# Recognition of Ribonuclease VapC by a Nanobody

The target is the bacterial ribonuclease VapC.

Target sequence: MSEILVDTCVWIDFFAGRPLPRLEEALQEGRVRLSPVVAAELLSGARTGAEQKKLRAFLLELETPEFGIGHWFEVGALRQKLMKRGLQVSTPDAHVAQAALDGGGSLYSFDKIFQKMAAWIPLKIIV

Starting nanobody, numbered sequentially along the chain: QVQLQESGGGLVQAGGSLRLSCAASGYTVDDMYVGWYRQAPGKEREFVAAISWLGGTYYADSVKGRFTISRDNAKNTVYLQMNSLKPEDTAVYYCAARLLPNVGTYYWGQGTQVTVSS

Predicted starting complex, target first:
Amino acid sequence: MSEILVDTCVWIDFFAGRPLPRLEEALQEGRVRLSPVVAAELLSGARTGAEQKKLRAFLLELETPEFGIGHWFEVGALRQKLMKRGLQVSTPDAHVAQAALDGGGSLYSFDKIFQKMAAWIPLKIIV
Amino acid sequence: QVQLQESGGGLVQAGGSLRLSCAASGYTVDDMYVGWYRQAPGKEREFVAAISWLGGTYYADSVKGRFTISRDNAKNTVYLQMNSLKPEDTAVYYCAARLLPNVGTYYWGQGTQVTVSS
């Protein structure tokens, strides 16, 4: 099973009504993985309690991998590696990249930073 | 069981307006993603507009500024207001819905013909 980690920007477009057939297929096939950081970012964008409740219900149906302290050590190491290559990567973006790598390397994101990271790490970017 | 009934199609001259309706039964439109799609003869079905269960709206570039999607929860109906119609808008228009949490399952209406004459 080819797991896909889905970044916040993709979810935002999906919830705004944009048709995203590749996301829909992955959802139907149970291949989508949700980061806790992405979940937090999405919930902070909800404008009303009713929106937040609907969003929680949806996100709770998704598989969320577990991340212990070892993952966050790897995130720090990844940021350091990329900074040495001249890439300034935020901790959330490094976490998203590392989480995708841990799940087979597939990441769905519109953010160009991940394509830059893919020059140095085996990240497969879905756009 | 969710059912969708389109209405409001017809023949109109270029520059005119039509309003399509997608009446839903079996589930509240407030909890649906509802999209409009269209298919002209010999062409692939294409996306037109959608309204999400969170109220966000999204439009294909070809209709942006001319078409408006809206939702009336009291009537359990989604509308597509089509203004400044062009002959290129001629197609069968379908509404389609997805429910939470079944985002991959589409429910389709039967389609309604829109014909725009020059």
């Amino acid at each position: 099973m080819s797991e896909i980690l889905v970044d916040t920007c993709v979810w935002i477009d999906f919830f705004a009504g944009r048709p995203l057939p590749r996301l829909e297929e992955a959802l139907q096939e149970g291949r989508v993985r949700l980061s806790p950081v992405v979940a937090a970012e999405l919930l902070s964008g909800a404008r009303t309690g009713a929106e937040q409740k609907k969003l929680r219900a949806f996100l709770l149906e998704l598989e969320t991998p577990e991340f212990g302290i070892g993952h966050w050590f790897e995130v720090g190491a990844l940021r350091q590696k990329l900074m040495k290559r001249g890439l300034q990567v935020s901790t959330p973006d490094a976490h998203v990249a590392q989480a995708a790598l841990d799940g087979g390397g597939s990441l769905y994101s519109f953010d160009k930073i991940f394509q830059k990271m893919a020059a140095w790490i085996p990240l497969k970017i879905i756009v | 069981q969710v059912q969708l009934q389109e209405s409001g199609g017809g023949l109109v001259q270029a520059g005119g307006s039509l309003r399509l309706s997608c009446a839903a039964s079996g589930y509240t439109v407030d909890d649906m993603y509802v999209g409009w799609y269209r298919q002209a003869p010999g062409k692939e079905r294409e996306f037109v507009a959608a309204i999400s269960w969170l109220g966000g709206t999204y439009y294909a570039d070809s209709v942006k500024g001319r078409f408006t999607i809206s939702r009336d929860n009291a009537k359990n109906t989604v509308y597509l207001q089509m203004n400044s119609l062009k002959p290129e808008d001629t197609a069968v228009y379908y509404c389609a819905a997805r429910l939470l949490p079944n985002v991959g399952t589409y429910y389709w209406g039967q389609g309604t013909q829109v014909t725009v004459s020059s």

All structures and changes in binding described here are computed predictions, not measurements.

Variant 1. Trp53Phe alters a CDR2 residue that lies against the target's Phe15 and Lys54. Once it is introduced, the nanobody is predicted to become a tighter binder. Phe53 keeps both contacts and a backbone hydrogen bond to Lys54, and also reaches the target's Phe58. The smaller ring probably fits better between the two phenylalanines, although the binder's Asp31 loses its salt bridge to Lys54. This variant becomes the parent.

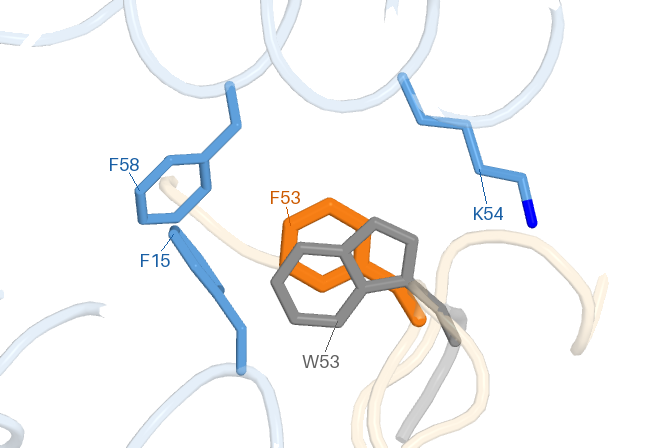
Trp53Phe beside target Phe15, Lys54 and Phe58, with the old side chain gray, the new one orange and target residues blue. Here and below, any dashes link polar atoms that lie close in one sampled model; the discussion ignores those that don't recur across predictions.

Variant 2. Arg98Leu replaces a CDR3 residue that, in this parent, only grazes the target's Glu24, Leu27 and Gln28. The leucine form is predicted to grip the target about as tightly. Leu98 rests against target Phe14, perhaps trading marginal contacts for a modest hydrophobic one. The parent is retained.

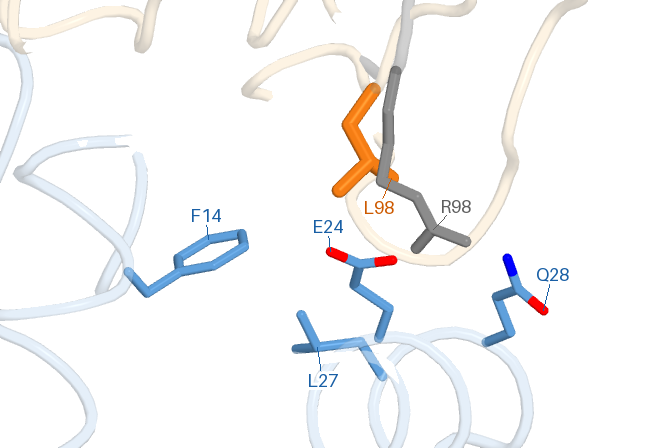
Arg98Leu with target Phe14, Glu24, Leu27 and Gln28.

Variant 3. Phe53Asn exchanges the ring that contacts target Phe15, Lys54 and Phe58 for a small amide. With this substitution, the binder is expected to bind far more loosely. No reliable binding arrangement emerges, which suggests that this largely nonpolar site needs a bulky hydrophobic partner. Phe53 stays.

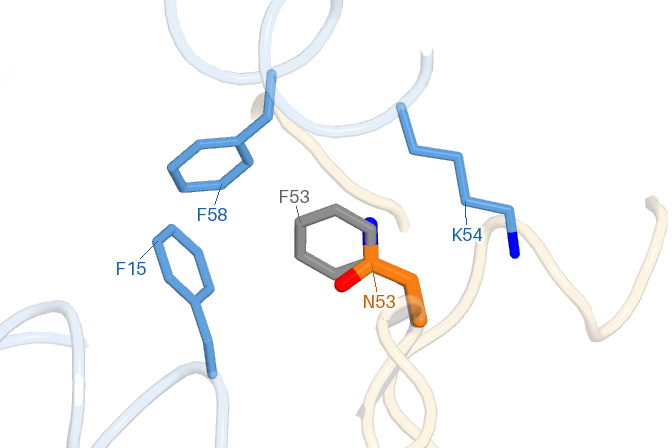
Phe53Asn superimposed on the parent's pose, with target Phe15, Lys54 and Phe58.

Variant 4. Tyr58Arg changes the CDR2 ring that covers the target's Gly17, Arg18 and Pro19 loop. Compared with the parent, this binder shows a large predicted loss of affinity and cannot be placed on the target with confidence. A flat ring plausibly suits the glycine and proline surface, whereas arginine is flexible and brings positive charge near Arg18. Tyr58 stays.

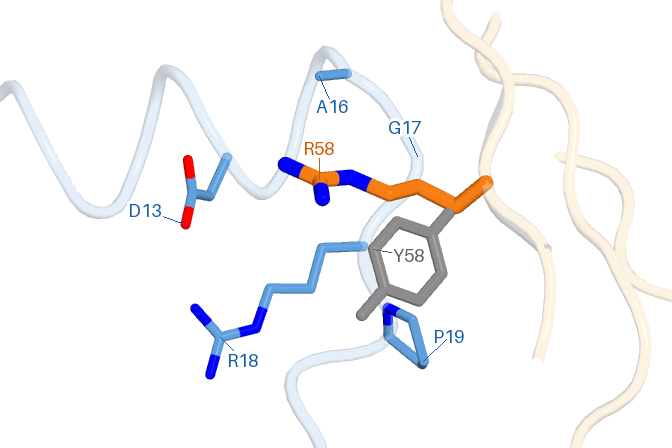
Tyr58Arg with target Asp13, Ala16, Gly17, Arg18 and Pro19.

Variant 5. Pro101Gly removes a CDR3 proline that rests on target Phe58. As a result, much affinity is gained in the prediction. Gly101 itself merely brushes target Glu61, but other binder residues settle in: Arg98 contacts the target's Leu27, Leu100 reaches Lys54 as Phe53 loses its packing there, and Tyr33 hydrogen-bonds to the Phe14 backbone. Freed from the proline ring, the loop can probably adopt a better-fitting shape. This variant becomes the parent.

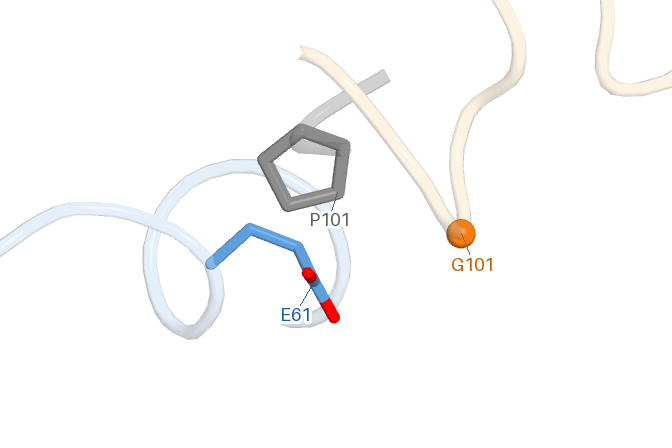
Pro101Gly near target Glu61, with the earlier binder superimposed on the variant's pose.

Variant 6. Tyr33Phe + Tyr58Leu + Gly104Ala + Tyr106Lys alters the CDR1 tyrosine bonded to target Phe14, the ring over the Gly17 to Pro19 loop, and two CDR3 residues that skim target Leu27 and Gln28 (Gly104) and Glu24 (Tyr106). The combination severely compromises predicted affinity. Phe33 lacks the hydroxyl for the hydrogen bond, Leu58 misses Pro19, and Arg98 leaves Leu27. A new salt bridge from Lys106 to Glu24 apparently cannot compensate, though no single substitution can be blamed. The parent is retained.

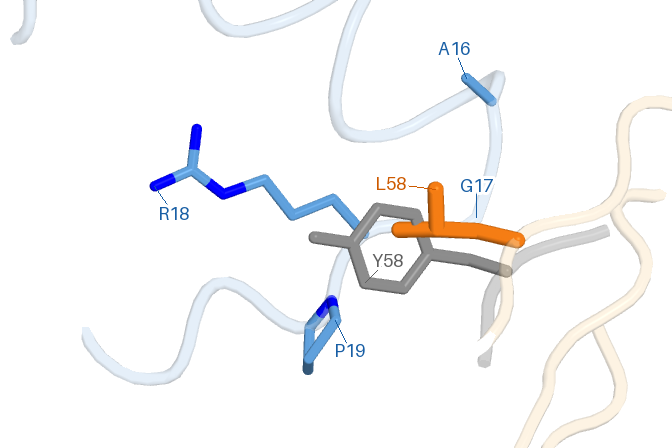
Tyr58Leu with target Ala16, Gly17, Arg18 and Pro19.

Variant 7. Ser52Trp + Gly56Ser + Gly101Arg + Val103Ile enlarges four residues. In CDR2, Ser52 hydrogen-bonds to the target's Phe15 backbone and Gly56 sits lightly by Phe15 to Gly17; in CDR3, Gly101 is near target Glu61 and Val103 contacts Phe58 and Glu61. With all four introduced, the nanobody becomes a far weaker binder in the model. No dependable pose is found. Crowding, especially by tryptophan at 52, is a plausible but untested cause. The parent is retained.

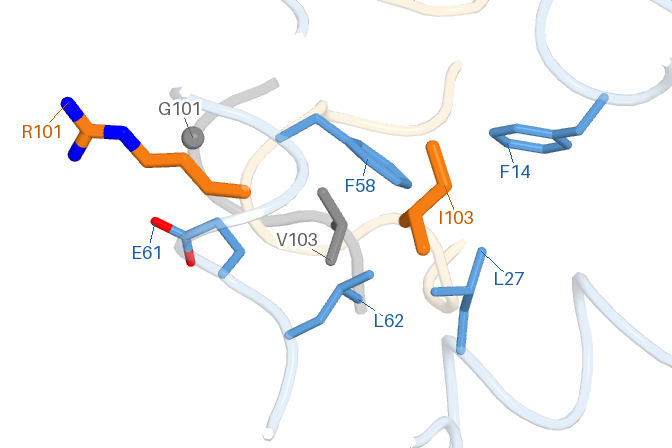
Val103Ile and Gly101Arg superimposed on the parent's pose, with target Phe14, Leu27, Phe58, Glu61 and Leu62.

Variant 8. Asp30Tyr + Leu54Val + Leu100His + Val103Ala replaces the CDR1 aspartate paired with target Lys54 and three nonpolar residues. Of these, Leu54 touches target Phe15, Glu51, Lys54 and Leu55; Leu100 touches Lys54, Ala57 and Phe58; and Val103 touches Phe58 and Glu61. This form is predicted to grip far less tightly. The binder shifts, leaving Tyr30 without a stable partner and moving Val54 to target Gly17 and His100 to Phe15, while Ala103 adds Leu62. Losing a salt bridge and hydrophobic bulk together probably loosens the hold on the target's Lys54 helix. The parent is retained.

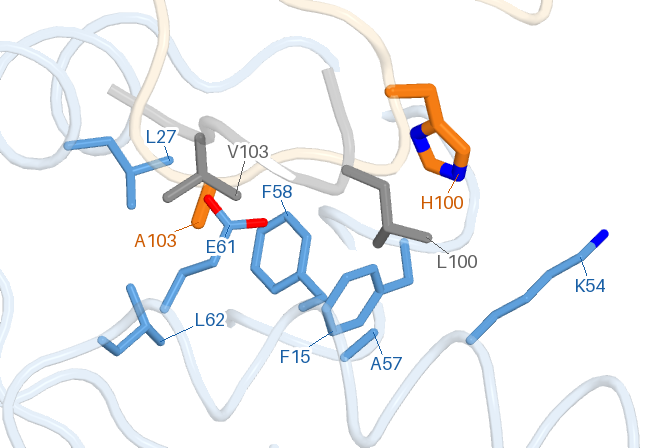
Val103Ala and Leu100His with target Phe15, Leu27, Lys54, Ala57, Phe58, Glu61 and Leu62.

Variant 9. Arg98Lys keeps the charge of a residue that now hydrogen-bonds to the target's Glu24 backbone and lies against Leu27. With lysine in place, the binder is expected to bind more loosely. Lys98 forms a salt bridge with Glu24 but gives up both earlier contacts, and the binder's Tyr33 detaches from target Phe14. Charge alone thus seems insufficient. Arg98 stays.

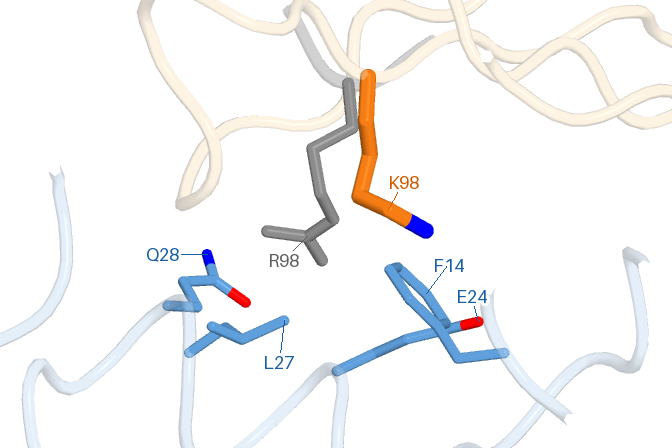
Arg98Lys with target Phe14, Glu24, Leu27 and Gln28.

Variant 10. Asn102Arg changes a CDR3 residue in faint contact with target Glu61. Relative to the parent, the binder shows a predicted gain in affinity. Gly101, Arg102 and Val103 now all hydrogen-bond to Glu61 through their backbones. Arg102 makes no salt bridge, so it may act by shaping the loop or drawing it toward the acidic residue. This variant becomes the parent.

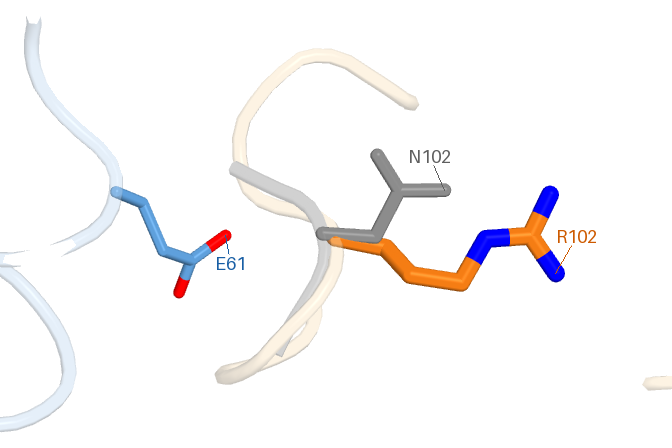
Asn102Arg beside target Glu61.

Variant 11. Tyr33Arg + Thr57Leu + Arg98Tyr + Arg102Gly alters the residues that meet target Phe14 and Gly17 (Tyr33), graze Ala16 (Thr57), engage Glu24 and Leu27 (Arg98), and bond to Glu61 (Arg102). As a result, much of the predicted affinity is lost. Arg33 bonds to the backbone of target Phe14, Gly17 and Arg18 and pairs with Glu24, and Tyr98 trades Leu27 for packing on Glu24 and Gln28. However, all three backbone bonds to Glu61 vanish, which may outweigh these additions; the individual effects cannot be separated. The parent is retained.

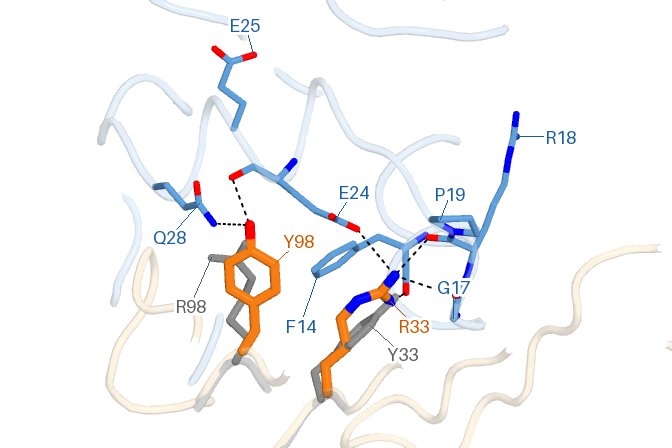
Tyr33Arg and Arg98Tyr with target Phe14, Gly17, Arg18, Pro19, Glu24, Glu25 and Gln28.

Variant 12. Arg98Gly removes the side chain that reaches target Glu24 and Leu27. The substitution compromises predicted affinity. Gly98 makes no lasting contact and, as with lysine, Tyr33 lets go of target Phe14. Arginine may therefore help position Tyr33. Leucine was tolerated at 98, but it touched Phe14 itself and was tried before Pro101Gly rearranged these contacts. Arg98 stays.

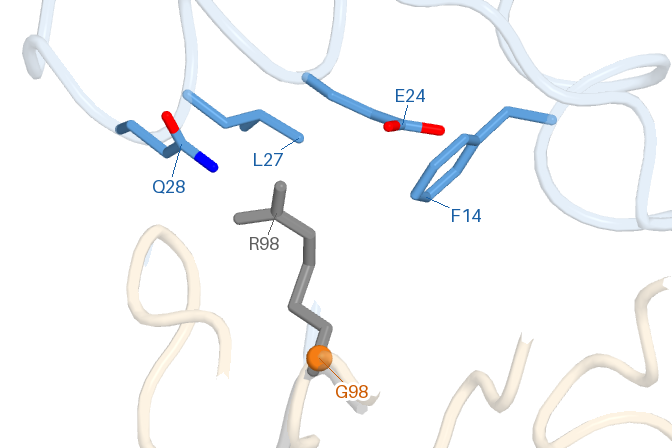
Arg98Gly with target Phe14, Glu24, Leu27 and Gln28.

Variant 13. Tyr106Asn replaces a CDR3 ring that only skims target Glu24. Once it is introduced, the nanobody is predicted to be neither a tighter nor a weaker binder. Asn106 has no persistent partner, so the position appears peripheral. The parent is retained.

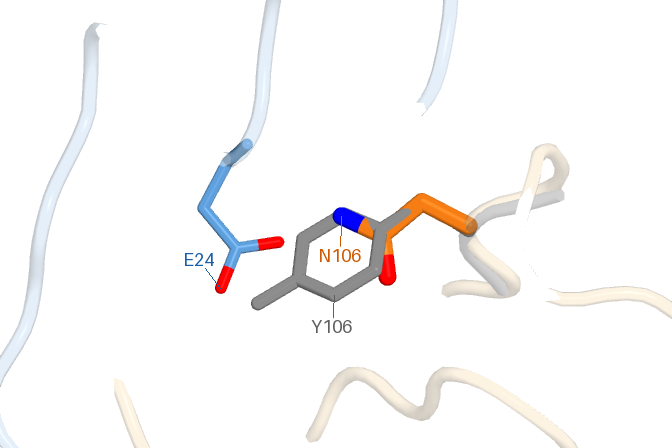
Tyr106Asn near target Glu24.

Variant 14. Ser52Thr adds a methyl group to the residue that touches target Phe15 and hydrogen-bonds to its backbone. The threonine form grips about as tightly in the model. Thr52 preserves both interactions, presumably because it keeps the hydroxyl. Salt bridges appear from binder Asp31 to target Lys54 and from binder Arg98 to target Glu24, while Tyr33 slips off target Gly17, with no evident net benefit. The parent is retained.

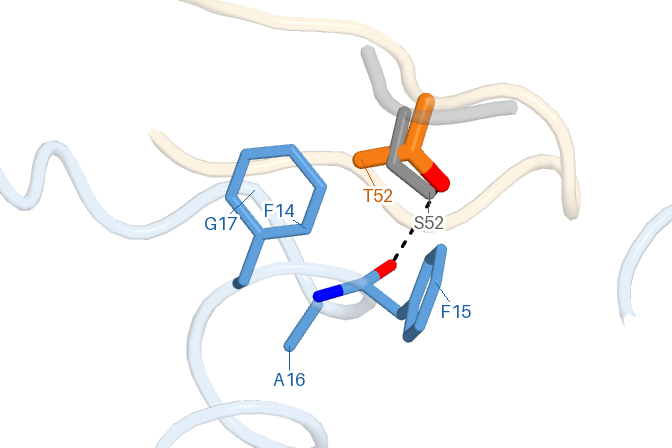
Ser52Thr with target Phe14, Phe15, Ala16 and Gly17.

Variant 15. Ser52Thr + Gly56Asn + Gly104Thr + Tyr106Leu combines that substitution with changes at three residues that hardly touch the target, near Phe15 to Gly17 (Gly56), Leu27 and Gln28 (Gly104), and Glu24 (Tyr106). With these in place, the binder is predicted to bind more tightly. Asn56 hydrogen-bonds to the target's Phe15 backbone and Arg47 and rests on Ala16, Thr104 meets Leu27, and Leu106 just brushes Gln28. Both salt bridges of variant 14 recur. Since Ser52Thr alone was neutral, filling the space at the two glycines is a likely explanation, though neither change is isolated. All four are carried forward.

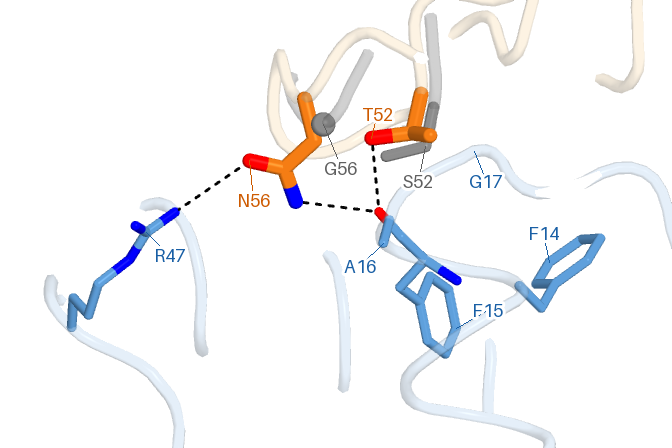
Ser52Thr and Gly56Asn with target Phe14, Phe15, Ala16, Gly17 and Arg47.

The best design is variant 15, carrying Ser52Thr + Trp53Phe + Gly56Asn + Pro101Gly + Asn102Arg + Gly104Thr + Tyr106Leu. Its interface is modelled with confidence, and it is predicted to bind far more tightly than the starting nanobody.

Final sequence: QVQLQESGGGLVQAGGSLRLSCAASGYTVDDMYVGWYRQAPGKEREFVAAITFLGNTYYADSVKGRFTISRDNAKNTVYLQMNSLKPEDTAVYYCAARLLGRVTTLYWGQGTQVTVSS

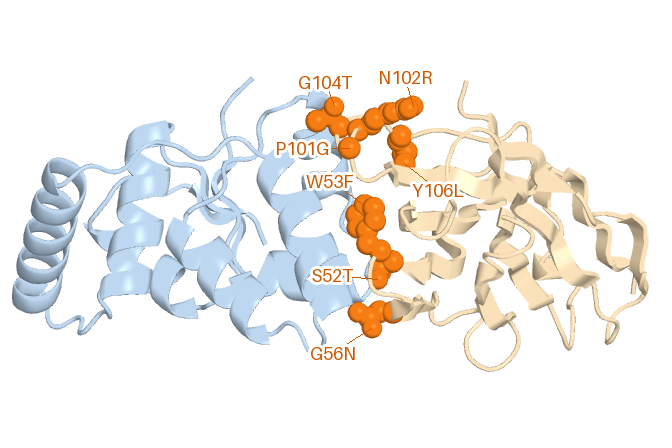
The whole final complex, with the target pale blue, the binder pale orange and side chains that differ from the start as orange spheres.

The predictions favor a hydrophobic core around the target's Phe15 and Phe58, supplied by phenylalanine at binder position 53 and supported by Leu54, Leu100 and Val103. Along the target's Phe14 to Pro19 stretch, they favor tyrosines at 33 and 58, a small hydroxyl-bearing residue at 52 and probably asparagine at 56. In CDR3, glycine at 101 and arginine at 102 let the backbone engage target Glu61, while Arg98 and Thr104 cover Leu27. The binder's Asp30 and Asp31 pair with target Lys54, and position 106 appears tolerant.

The predictions disfavor a small polar residue at 53, arginine at 58, proline at 101, and lysine or glycine at 98. They also caution against trading close packing or backbone hydrogen bonds for a salt bridge to target Glu24, which never by itself marks an improvement.